Antibody variants against the ovochymase CUB domain

The target is a CUB domain of ovochymase from the sea squirt Halocynthia roretzi. Its binding site consists mostly of strands and loops, where aromatic side chains lie among charged and polar ones.

Target sequence: CGGVKFLNGTNGTFQTAGFPLAYEANLDCTWVIEVEDGYKVRLNFQQFSLESSSSCKYDWAMLYNGEFAFEAQRIDTLCGYDVKLEDIFESTSNVMRIDFHSDFSFNKQGFLAMYTAV

Starting antibody Fv: VH: QVQLVESGGGVVRPGRSLRLSCAASGFTFSSYDMNWVRQAPGKGLEWVAYIHKNGVIKYYRDSVKGRFTISRDDSKNTLYLQMNSLRTEDTAVYYCARFVNTYDEETGQISGFDVWGLGTTVTVSS VL: DIVMTQSPLSLSVTPGEPASISCRSSQSLVSDNGINMLDWYLQKPGHSPQLLIYLASNRFSGVPDRFSGSGSGTEYTLKISRVEAEDVGVYYCMQSLEWPDTFGQGTKLEIK

The predicted pose of the binder on its target:
């Protein structure tokens, strides 16, 4: 983590470092998924476990339309344990950005994410 | 030495605008989340706004949402608070404050507003 | 918003005697990782606030060991084992568990 990891293709997976072991403190990780022009990115999580708080204050995953983390492009902010396999997140274009941040969580697995071009 | 110095306070009538600045020195400003906290005359502390070190993620107390904008310029080591549509209840000393919430194996868990500025006074009166 | 309630709001202490300040929250301040997200600050007369105790019980750098914090859940206490003249000021508890950060009303400590 500390830079941007670019992902492509018609499908793929990505995960927090060390998954399924607990993610480390003080992480800032970014993935940018770009699929073929004319398609959208569909994202779901096989596993998702981040430190829970009502506003996702300390540990979170934020999803954005496009490559940049503009507030107007934010799709969702995720934390806790309530993100299920059937929860689907879609971009409005062929690019989706995912930012992950941790402060001091030591006992949560993080996530394993899957994406497809749709 | 770690230091935060606010400026830009003054006396204004309701409905006017002010822009507060907070100059940071003695630490790597771009590595820290920053906040504004205010204190009305003779009253307690009240958190106002937060900006993440990435400059994008921001939170505001409900009473200032839509009127105040927090921002930062890491190239100038400066935090800003743009205050529009000021009301008499915004009268306060405004502090900038650094919030830390990190774990380090050598020092352990550290959390809290560990550095505060000197404050700048905003008075909104008719 | 989490409401923080301090008691007493004012106390007057003879130098050398102990002091105790309570802080109660409207909901548990225990994080998902079991951490009490409660800080204590002191604002001396004419000065900016300063961090005393973080995460309920940890003394910040340079804070004398006569200051101690305890508690969990919704009830927290700041204790000063032997009050000194330099301890005069207003003490605030603050929760950082969730947005917005909220402070107690403050407890003014004075010397008799």

Binder residues are marked HC for the heavy chain or LC for the light chain, and unmarked residues belong to the target. Numbering runs sequentially along each chain. All structures here, and all verdicts on whether a swap helps, harms or preserves binding, are computed rather than measured. Each design is made from the incumbent, the best one so far, and compared with it.

Does HC N101D, in CDR-H3, disrupt the binder's association with the target? Yes, predicted association is weaker, and the starting design remains the incumbent. The asparagine rests against Y58 and F104 and hydrogen-bonds to D103. Aspartate keeps the aromatic contacts but loses the hydrogen bond and sets a negative charge beside D103. Repulsion between the two acids is the likely cost.

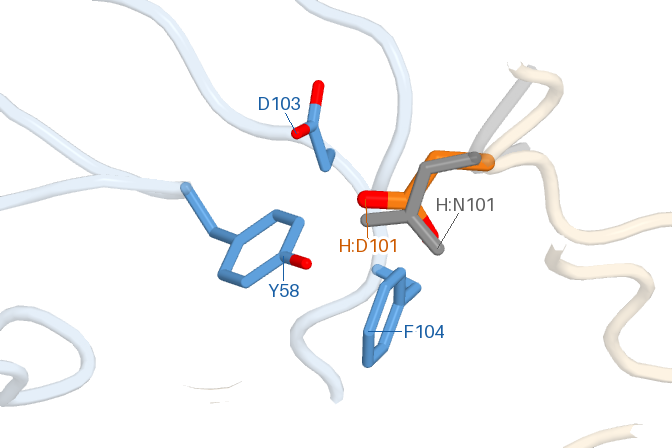
HC N101D is shown with Y58, D103 and F104, with the old side chain gray, the new one orange and target residues blue. The close-ups each come from a single predicted structure, whose polar contacts are dashed; the text counts only contacts that most of the models share.

Does HC Y103V, also in CDR-H3, push affinity up or down? Neither, by prediction, so the incumbent stays. Tyrosine lies against F106, whereas valine meets A25 and F104, and LC N33 picks up contact with F106. Both residues hydrogen-bond to N26 through the backbone. That shared bond, with one set of nonpolar contacts traded for another, may explain the tie.

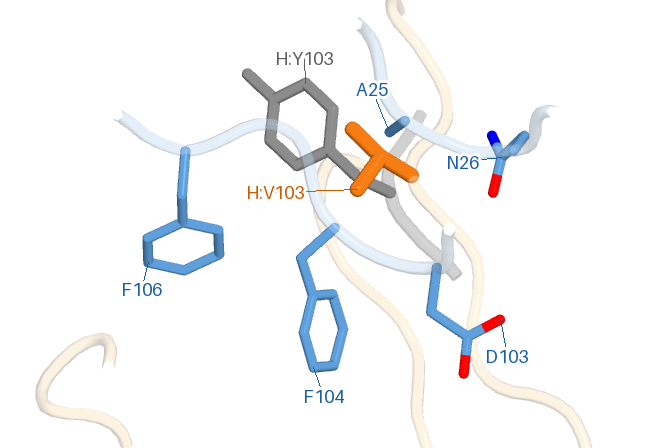
HC Y103V is shown with target residues A25, N26, F104 and F106.

In which direction does LC D32W, in CDR-L1, shift affinity? Predicted affinity falls steeply, and the swap is dropped. The aspartate nestles against E51, S52 and Y81, hydrogen-bonds to Y81 and the S52 backbone, and forms a salt bridge with K108. The tryptophan design cannot be placed reliably, so its contacts are unknown. A large neutral ring probably cannot replace a small acid in this polar network.

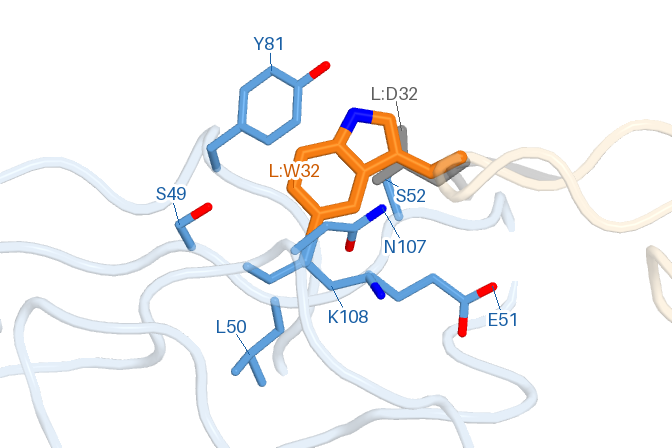
LC D32W is shown with target residues E51, S52, Y81 and K108.

Does the design with LC D101Y, in CDR-L3, bind more tightly or more loosely than the incumbent? It is predicted to bind much more loosely and is set aside. The aspartate makes a salt bridge with K57. No dependable binding arrangement emerges for tyrosine, so its missing charge, its bulk or both could be responsible.

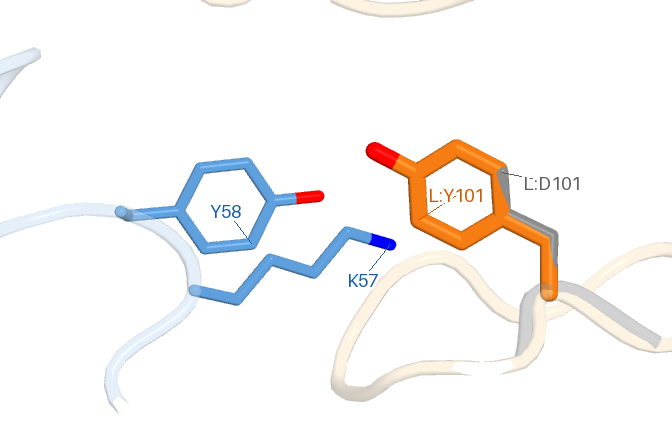
LC D101Y is laid onto the incumbent's pose beside target residues K57 and Y58.

How does LC N33S, in CDR-L1, alter recognition of the target? Modelled recognition improves, and this design becomes the incumbent. Asparagine presses against E51 and hydrogen-bonds to both E51 and K108, while serine keeps only the bond to E51. The contacts alone do not explain the gain, though a smaller polar group may fit here with less strain.

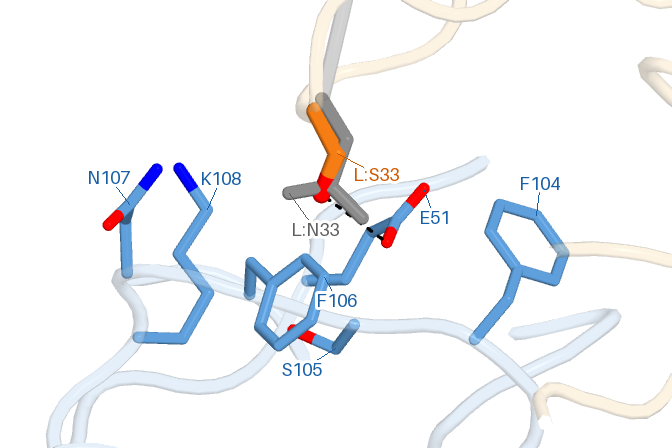
LC N33S is shown with target residues E51, F104, F106 and K108.

Does HC Q109P, in CDR-H3, disrupt association? No, computed association is essentially unaffected, and glutamine is retained. Both side chains touch F104, which suggests that this contact needs only some carbon surface and does not depend on the amide.

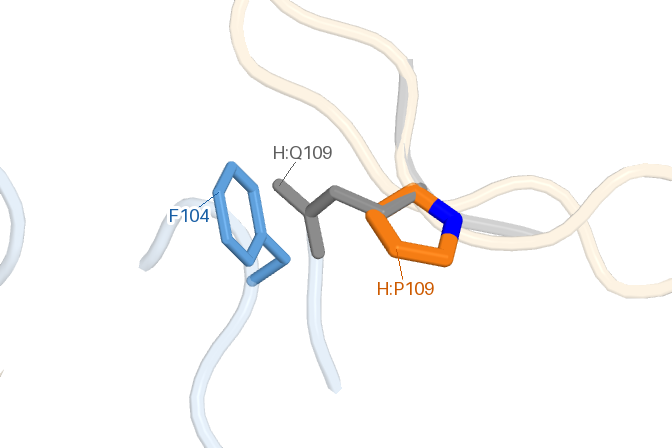
HC Q109P is shown with target residue F104.

Does LC W99I, in CDR-L3, move affinity up or down? Predicted affinity goes far down, so tryptophan stays. Either residue lies against K57, and the isoleucine design even adds a hydrogen bond from HC Y59 to the S55 backbone. The kind of contact probably matters: a broad aromatic face can cover a lysine's chain and attract its charge in a way that isoleucine cannot.

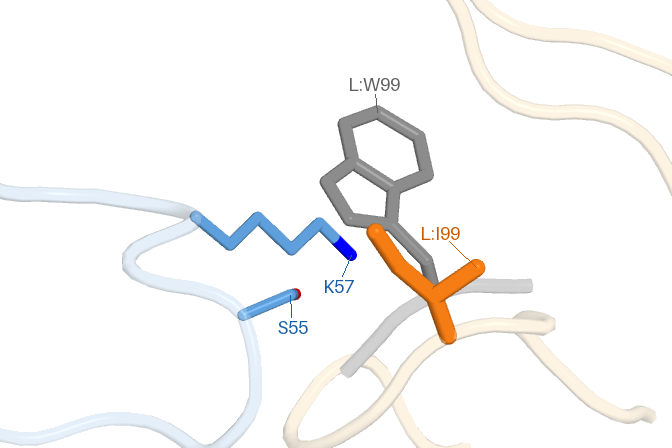
LC W99I is shown with target residues S55 and K57.

Which way does LC S96W, in CDR-L3, shift affinity? The computed shift is sharply downward, and the incumbent holds. Backbone hydrogen bonds to K57 and Y58 survive, but serine's side-chain bond to Y58 gives way to tryptophan packing against Y58 and F104. LC L97 gains a backbone bond to Y58, while HC N101 loses contact with Y58 and LC D32 with E51. The bulky ring seems to crowd its neighbours out of place.

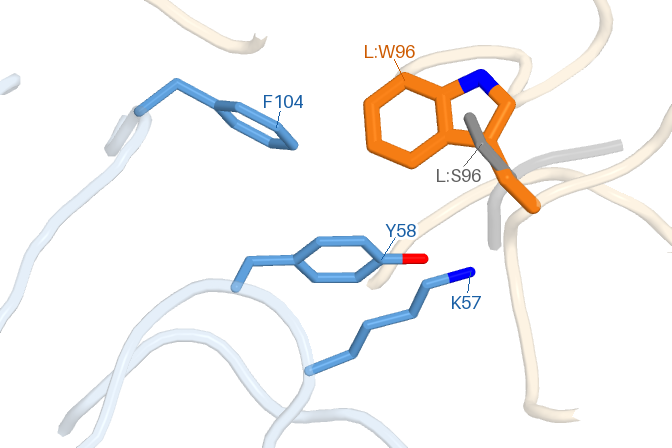
LC S96W is shown with target residues K57, Y58 and F104.

Is binding tighter or looser with LC D101S? It is expected to be far looser, and aspartate is kept. Serine still reaches K57, but with a hydrogen bond in place of the salt bridge. Since small serine and large tyrosine both fare badly, loss of the negative charge is the likeliest common cause.

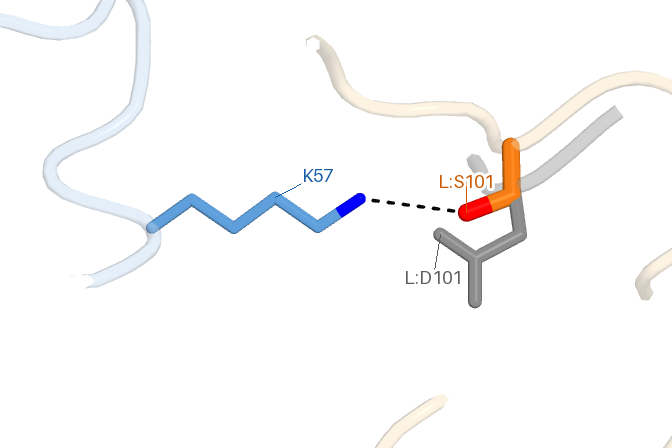
LC D101S is shown with target residue K57.

What does LC L97Q, in CDR-L3, do to recognition? Predicted recognition is about the same, and the swap is not carried forward. Leucine and glutamine each only graze K57 and Y58, so the change in polarity probably has little to act on.

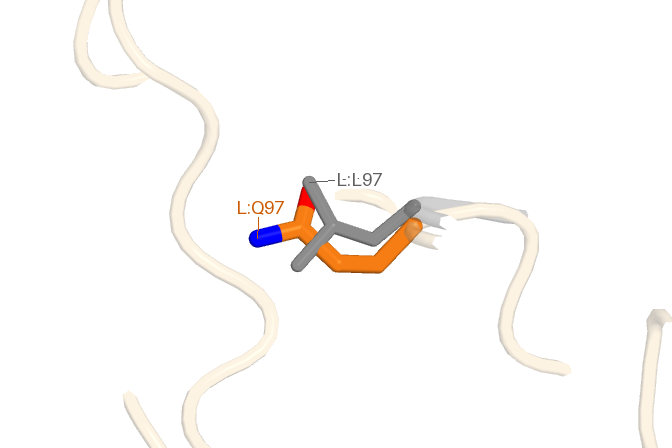
LC L97Q is shown with no target residue near enough to draw.

Is association disrupted by HC D104L, in CDR-H3? No, modelled association hardly changes, and the incumbent stands. Neither side chain makes lasting contact with the target. A hydrogen bond appears between HC T102 and N26, but brings no evident benefit.

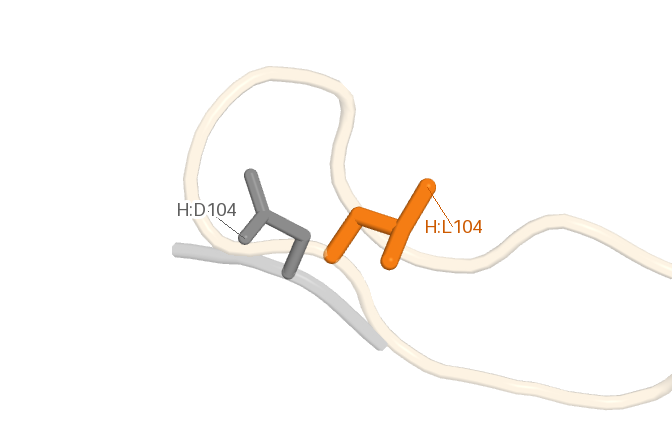
HC D104L is shown without target residues, as none lies close by.

Does HC H52F, in CDR-H2, raise or lower affinity? It raises predicted affinity and joins LC N33S in a new incumbent. Histidine touches W60, whereas phenylalanine reaches both W60 and the target's H101. The larger, less polar ring plausibly covers this aromatic patch better. LC S96 loses its side-chain hydrogen bond to Y58, which suggests that bond is dispensable.

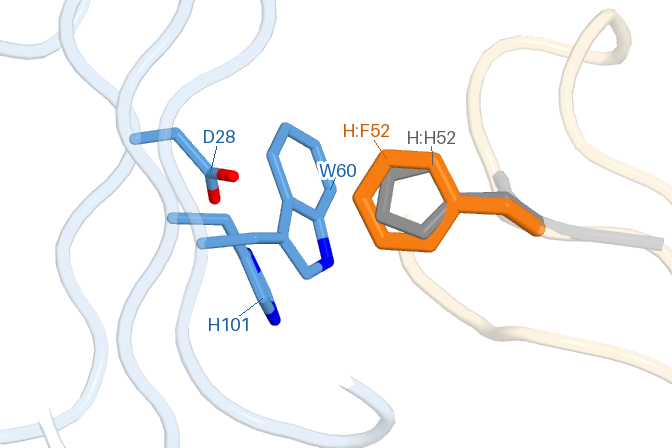
HC H52F is shown with target residues D28, W60 and H101.

In which direction does LC S33I move affinity? Downward, by prediction, so serine remains. Isoleucine replaces the hydrogen bond to E51 with packing against E51 and F104, and neighbouring LC D32 loses its contact with E51. A nonpolar branch is probably a poorer partner for that carboxylate than a small hydroxyl.

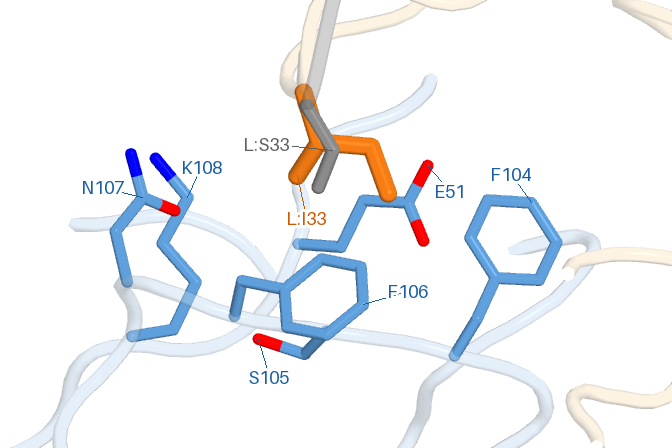
LC S33I is shown with target residues E51, F104, F106 and K108.

Does LC E98D, in CDR-L3, tighten or loosen binding? Neither; the design is predicted to bind about as well as the incumbent, which keeps its place. Both acids hydrogen-bond to S54, so this contact appears to tolerate a shorter side chain.

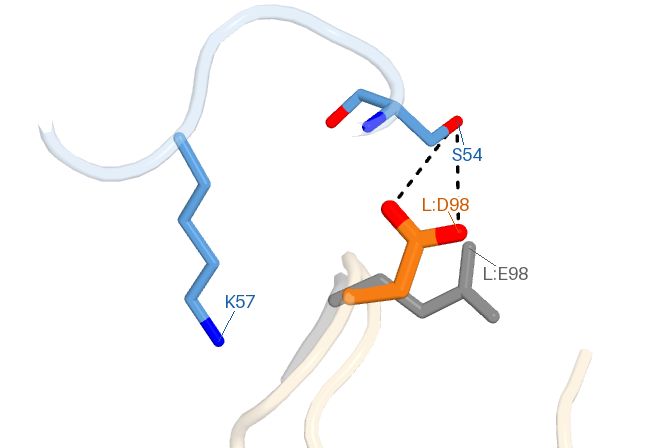
LC E98D is shown with target residues S54 and K57.

How does HC I57V, in CDR-H2, change recognition? Computed recognition improves, and the swap is kept. Isoleucine touches W60 and M62. Valine retains only M62, but adjacent HC V56 now meets A69. Trimming the side chain may let the loop settle more comfortably against the target.

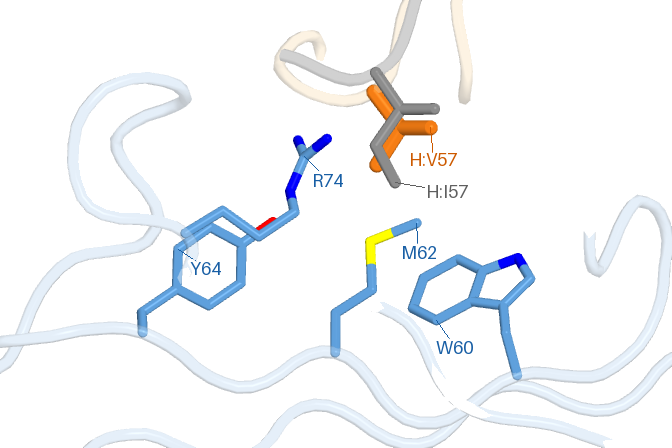
HC I57V is shown with target residues W60, M62, Y64 and R74.

The best design overall combines HC H52F/I57V with LC N33S, and its predicted binding is far better than that of the start.

Final sequence: VH: QVQLVESGGGVVRPGRSLRLSCAASGFTFSSYDMNWVRQAPGKGLEWVAYIFKNGVVKYYRDSVKGRFTISRDDSKNTLYLQMNSLRTEDTAVYYCARFVNTYDEETGQISGFDVWGLGTTVTVSS VL: DIVMTQSPLSLSVTPGEPASISCRSSQSLVSDSGINMLDWYLQKPGHSPQLLIYLASNRFSGVPDRFSGSGSGTEYTLKISRVEAEDVGVYYCMQSLEWPDTFGQGTKLEIK

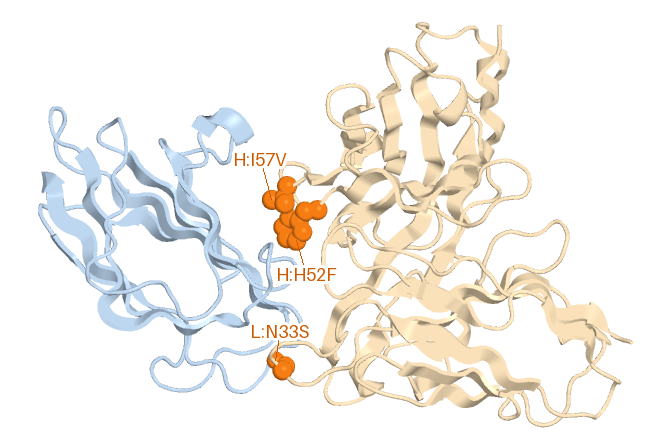
The final complex is shown with the target pale blue, the binder pale orange, and the HC H52F/I57V and LC N33S side chains as orange spheres.

Against this target, the predictions favor a light chain that holds K57 with an acid at LC 101 and a broad aromatic ring at LC 99. They also favor aspartate at LC 32 for S52, Y81 and K108, a small hydrogen-bonding residue at LC 33 for E51, and a small residue at LC 96 beside Y58. On the heavy chain, they prefer phenylalanine at HC 52 against the target's W60 and H101, compact valine at HC 57 against M62, and a neutral amide at HC 101 beside D103. The salt bridge from HC K53 to D28 and the packing of LC I35 and LC M37 against F104 persist, but are untested.

HC 103, HC 104, HC 109, LC 97 and LC 98 each tolerate the one alternative tried. The changes to avoid, by prediction, are great bulk at LC 32 or LC 96, a nonpolar branch at LC 33, an acid facing D103, and loss of the charge or the ring that meets K57.